# An antibody Fv against a Variovorax thiol:disulfide interchange protein

Our target is a thiol:disulfide interchange protein from Variovorax, possibly a single domain of it.

Target sequence, whose residues take no prefix: MLPSAFAQRRSDSVEGRFGKLDGMRFEQLPFQDAIKVVHGDGKRQIAVFSDPNCGHCKRVDKDLKALGNVTVHVFLYPVLGEDSSAKARNLWCGGRNRAAAWEAWIEKGAEPTSSAGGCDTSALQRNAALGRRLGIRGTPALVFGDGTFVPGAIPVRWIEQLLATGRS

Starting Fv, numbered sequentially along its heavy (H:) and light (L:) chains: VH: QVQLVQSGAEVKKPGSSVKVSCKASGGSSINYLYEVSWVRQAPGQGLEWMGGIITIFDEVNYAQKFQGRVTITADESTSTAYMELSSLRSEDTAVYYCARLDLSTGSFVWGQGTTVTVSS VL: DIQMTQSPSSVSTSVGDRVTITCRASQDIYFQLAWYQQKPGKAPKLLIYDADTLESGVPSRFSGSGSGTDFTLTISTLQPEDFATYYCQQNYDSLLTFGGGTKVDIK

Every structure here, and every gain, loss or tie in binding, is computed rather than measured.

## 1. L:D50Y

The L:D50Y variant is predicted to bind more strongly. In CDR-L2, the aspartate forms a salt bridge with R59 on a target helix. Tyrosine gives that up, but still lies against R59 and hydrogen-bonds to its backbone and to D63 as the binder shifts. With acidic D63 so near, a neutral donor may suit this spot better than another negative charge. This becomes our template, the design we build on.

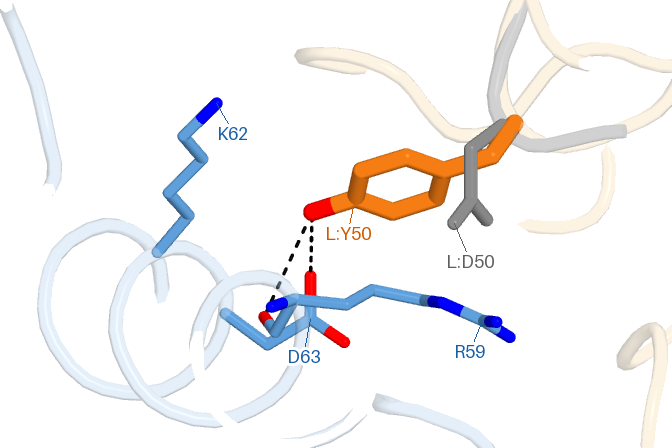
L:D50Y beside R59, K62 and D63, with the old side chain gray, the new one orange and target residues blue. Here and below, any dashes link polar atoms that lie close in one sampled model; the text goes by what most predictions agree on, which may be fewer bonds.

## 2. H:S28Y, H:Y34A, L:Y92R, L:L96T

This variant is predicted to lower affinity. The binder docks differently, and H:34 in CDR-H1, which rested on W158, now only grazes R137. In CDR-L3, L:92 loses its faint contacts with V156 and R157, and L:96 its own with R157. H:28 makes no lasting contact either way. Alanine may be too small to cover W158, but we can't separate the mutations. We keep the template.

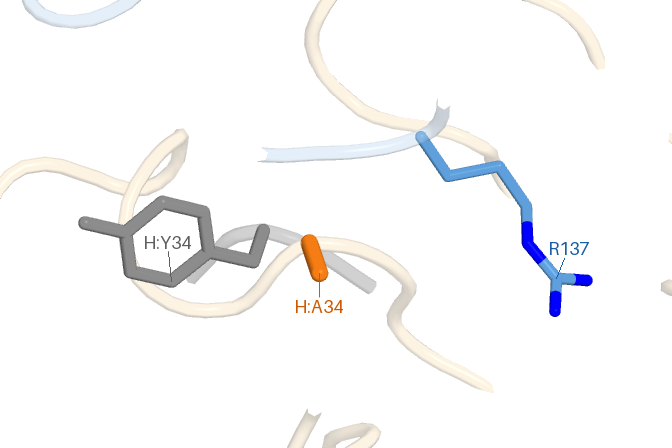
H:Y34A near R137, with the old binder laid onto the new pose.

## 3. L:L96F

If the binder undergoes L:L96F, we expect its complex to form far less readily. The CDR-L3 leucine only brushes R157, yet with phenylalanine no reliable binding arrangement emerges. Perhaps there is no room for a rigid ring, though we have no new contacts to confirm that. Leucine stays.

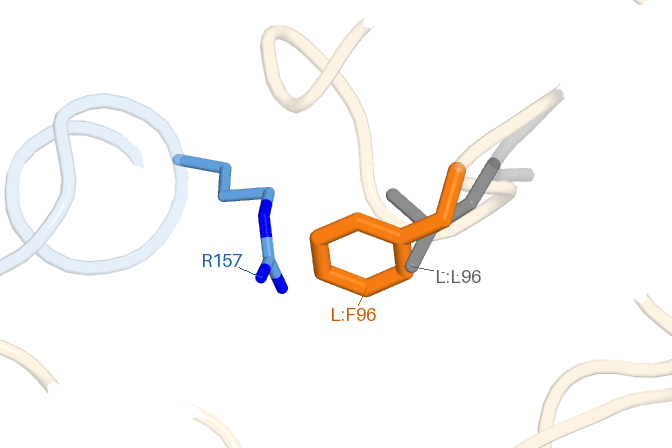
L:L96F beside R157, with the variant laid onto the template's pose.

## 4. H:Y32I, L:Y30N, L:Y49E, L:L96T

Think of this set as roughly neutral for predicted binding. Framework position L:49 goes from skimming R59 to forming a salt bridge with it, while L:30 in CDR-L1 loosens its hold on A66. L:96 still brushes R157, and H:32 has no stable contact before or after.

As the binder shifts, H:Y34 reaches F18, and CDR-H3 gains hydrogen bonds to A153 and H56. But H:L103 leaves W158, and L:Y50 loses its bond to the R59 backbone. Gains and losses may simply cancel, and the template stands.

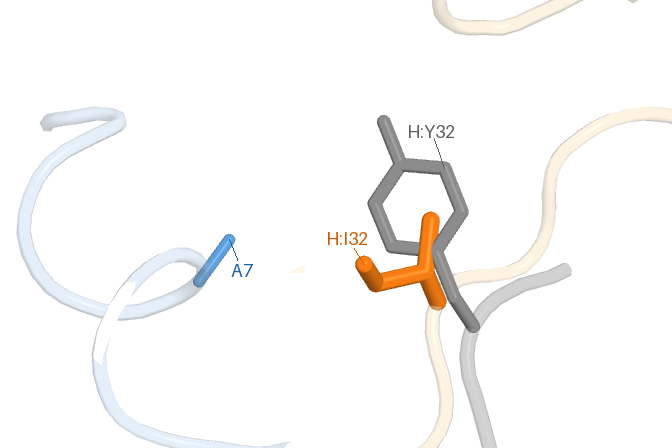
H:Y32I near A7, with the old binder laid onto the new pose.

## 5. H:Y34L, H:G106S

Once these mutations are adopted, the binder is predicted to hold the target more tightly. Leucine at H:34 keeps the contact with W158, so an aromatic ring seems unnecessary there. In CDR-H3, H:106 goes from a glycine grazing R59 to a serine nestled against P155. A small repositioning costs L:Y50 its bond to the R59 backbone. The fit around P155 and W158 may be snugger, though neither mutation is tested alone. Both enter the template.

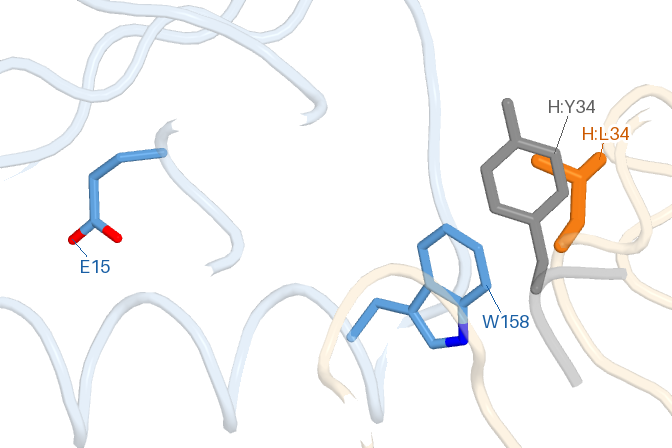
H:Y34L beside E15 and W158.

## 6. H:T55R, H:S104T, L:Y50V, L:D93T

The computed verdict here is a greatly impaired binder. Valine at L:50 still meets R59 but cannot hydrogen-bond to D63. In CDR-H2, H:55 loses a backbone hydrogen bond with R17, and the new arginine finds no lasting partner. H:104 stays in light contact around H56, as does L:93 with R157. The lost hydrogen bonds are plausible causes, and we discard the set.

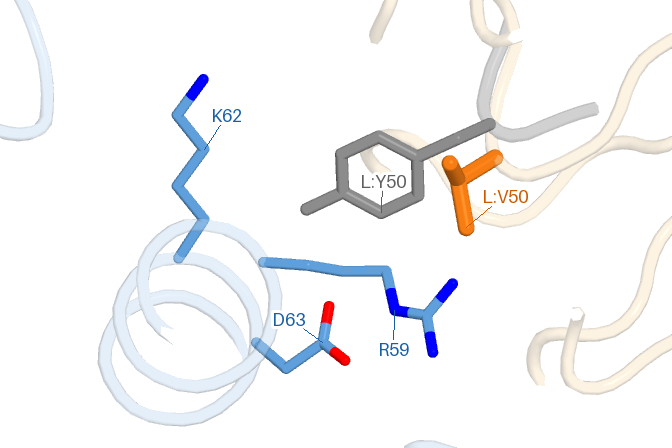
L:Y50V beside R59, K62 and D63.

## 7. H:F57I

The H:F57I variant is predicted to bind less strongly. This CDR-H2 phenylalanine spans V14, W158, Q161 and L162. Isoleucine keeps the last two and picks up F18, but lets go of V14 and W158. The binder adjusts, with H:E35 settling against W158 and H:E59 against Q161, evidently without making up the loss. This largely hydrophobic patch seems to want a broad ring, so phenylalanine stays.

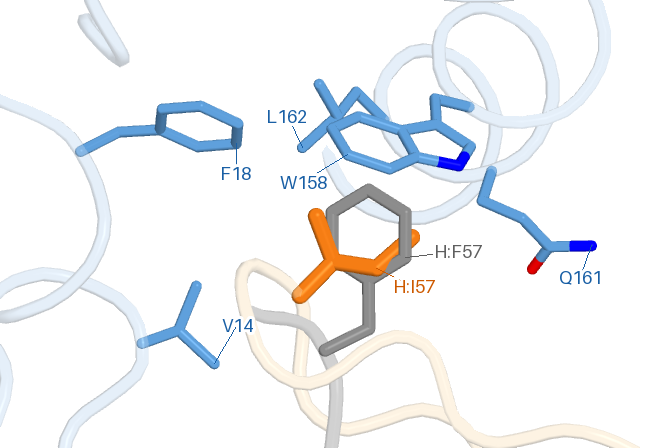
H:F57I among V14, F18, W158, Q161 and L162.

## 8. L:Q32L, L:L96I

This pair is predicted to lower affinity sharply. In CDR-L1, leucine preserves the glutamine's contact with V156 but not its hydrogen bond to D63. Isoleucine at L:96 draws away from R157. Contacts appear elsewhere with P155, K62 and R157, while H:T55 and H:D58 lose their polar links to R17. Depriving D63 of a donor may be costly, but the altered branching at L:96 could matter too. We keep neither.

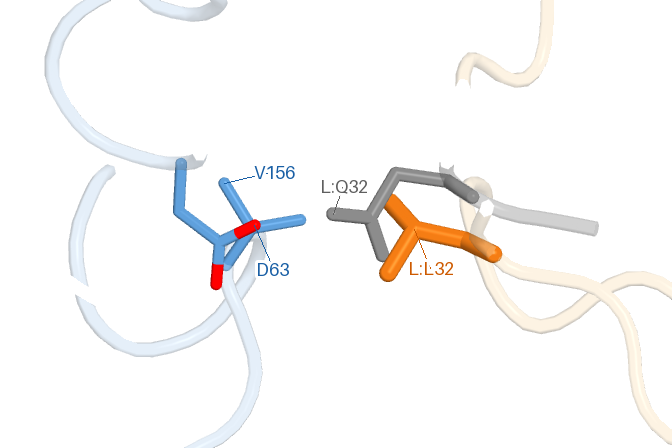
L:Q32L beside D63 and V156.

## 9. L:S94L

If the binder undergoes L:S94L, we expect its complex to form about as readily. The CDR-L3 serine hardly reaches R157, whereas leucine lies against both R157 and Q161. The added contact brings no clear benefit, and the structure doesn't tell us why. The template keeps serine.

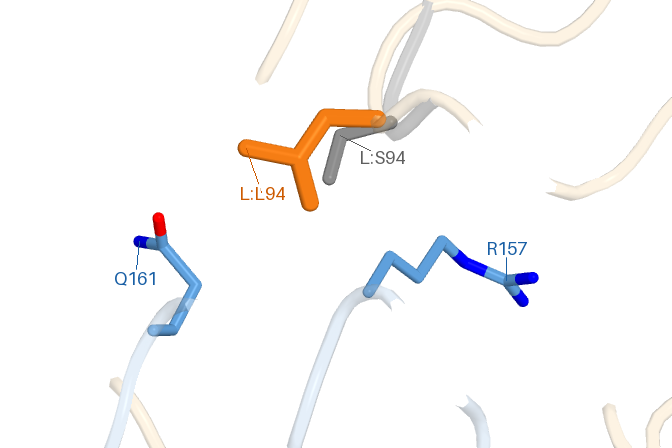
L:S94L beside R157 and Q161.

## 10. H:L101F, L:Y92S

Think of this pair as a predicted downgrade. In CDR-H3, phenylalanine sits on P155 and W158, just as leucine does. Serine at L:92 gives up the tyrosine's light contacts with A66, L67 and V156, keeping only R157. H:E35 moves against W158 and H:S106 bonds to the A153 backbone, but H:L103 leaves W158 and H:D58 loses its salt bridge with R17. Either extra bulk at H:101 or lost coverage at L:92 could be responsible. The template is unchanged.

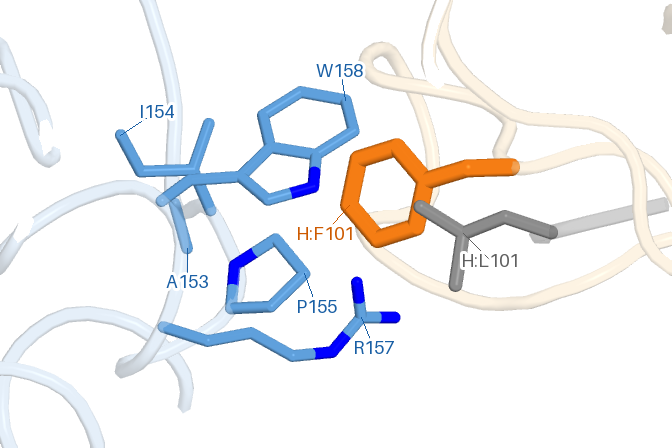
H:L101F among A153, I154, P155, R157 and W158.

## 11. H:T55P, H:I56Y

With these mutations in place, the binder is modelled as holding the target much more loosely. H:I56 normally tucks against R17, F18 and W158, whereas the tyrosine ends up at P78. Proline at H:55 loses the backbone bond with R17. H:L34 also parts from W158, H:F57 from V14 and H:D58 from R17. A constrained backbone or a bulkier side chain may unseat CDR-H2, and we carry neither forward.

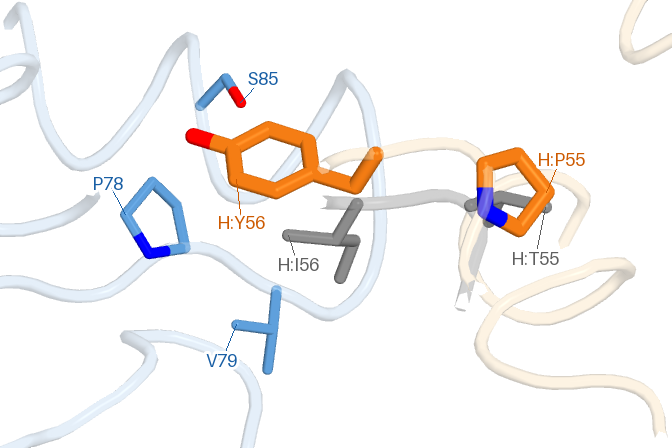
H:I56Y and H:T55P near P78, V79 and S85, with the old binder laid onto the new pose.

## 12. L:F31L, L:N91L, L:D93N, L:S94L

The computed verdict here is an improved binder. In CDR-L3, L:91 keeps its hydrogen bond with R157, which uses the backbone and so can survive a side-chain swap. L:93 still brushes R157, and L:94 now rests against it. L:31 in CDR-L1 gains a slight touch on K62. Meanwhile, H:T55 and H:D58 lose their links to R17, and H:L103 leaves W158.

The contacts don't clearly explain the gain. Remember that L:S94L alone is neutral, so the benefit presumably needs at least one of the others. All four join the template.

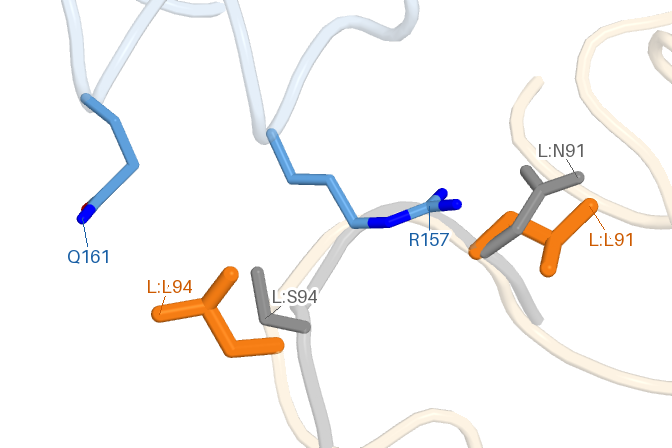
L:N91L and L:S94L beside R157 and Q161.

## 13. H:E35N, H:I56V, L:Y49R, L:Y50L

This variant is expected to bind far less strongly. No trustworthy complex emerges, so we can only reason from the template. There, H:E35 in CDR-H1 forms a salt bridge with R157 and a hydrogen bond to W158, and asparagine lacks its charge and reach. Leucine at L:50 cannot bond to D63, arginine at L:49 brings positive charge near R59, and valine shortens H:56 beside F18 and W158. Any of these could hurt, and the template stays.

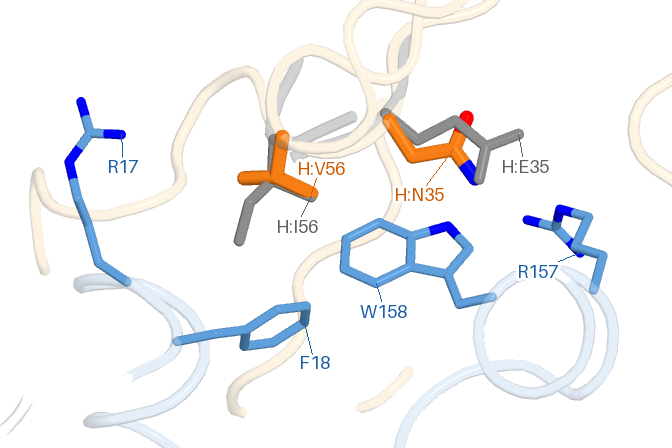
H:I56V and H:E35N near R17, F18, R157 and W158, with the variant laid onto the template's pose.

## 14. H:Y32Q, H:S104T

This pair is predicted to leave affinity about the same. The CDR-H1 tyrosine now lies against E15 and G16, and glutamine gives up those contacts at little apparent cost. Threonine at H:104 skims H56 and R59, as serine does. Both positions look forgiving, and we retain the template.

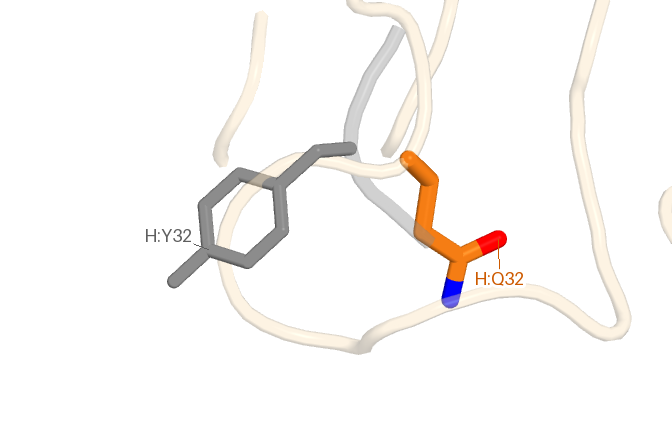
H:Y32Q, with the old binder laid onto the new pose and no target residue close enough to draw.

## What this target wants

Our best design is variant 12, carrying H:Y34L, H:G106S, L:F31L, L:D50Y, L:N91L, L:D93N and L:S94L. Its interface is modelled with confidence, and it is predicted to bind far better than the starting Fv.

Final sequence: VH: QVQLVQSGAEVKKPGSSVKVSCKASGGSSINYLLEVSWVRQAPGQGLEWMGGIITIFDEVNYAQKFQGRVTITADESTSTAYMELSSLRSEDTAVYYCARLDLSTSSFVWGQGTTVTVSS VL: DIQMTQSPSSVSTSVGDRVTITCRASQDIYLQLAWYQQKPGKAPKLLIYYADTLESGVPSRFSGSGSGTDFTLTISTLQPEDFATYYCQQLYNLLLTFGGGTKVDIK

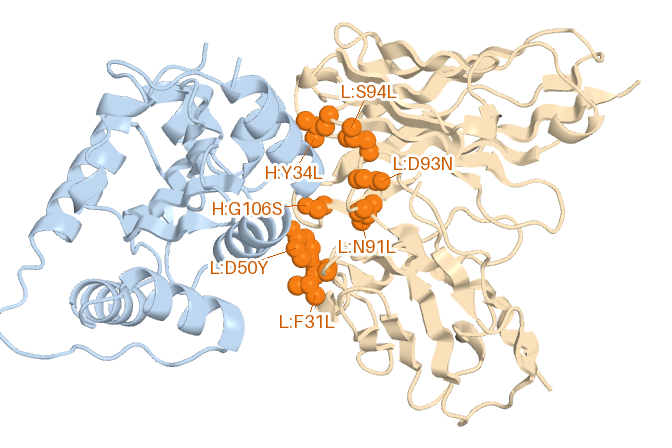
The final complex, with the target pale blue, the binder pale orange and side chains that differ from the start as orange spheres.

The predictions favor hydrophobic cover around W158 and its neighbors F18, P155 and L162: an aromatic ring at H:57, with aliphatic side chains at H:34, H:54, H:56 and H:101. They favor an acid at H:35 for R157, with L:L91, L:L94 and L:L96 gathered around that arginine. At D63, they favor neutral hydrogen-bond donors, L:Y50 and L:Q32. H:32 and H:104 appear more tolerant, and the polar links to R17 seem dispensable.

The clearest things to avoid, each tested alone, are phenylalanine at L:96 and isoleucine at H:57. Combined mutations also caution against removing a donor to D63, neutralizing H:35, replacing L:Y92 or reshaping H:55 and H:56. And we shouldn't prize a salt bridge for its own sake: at L:50, the predictions prefer a tyrosine that reaches both R59 and D63.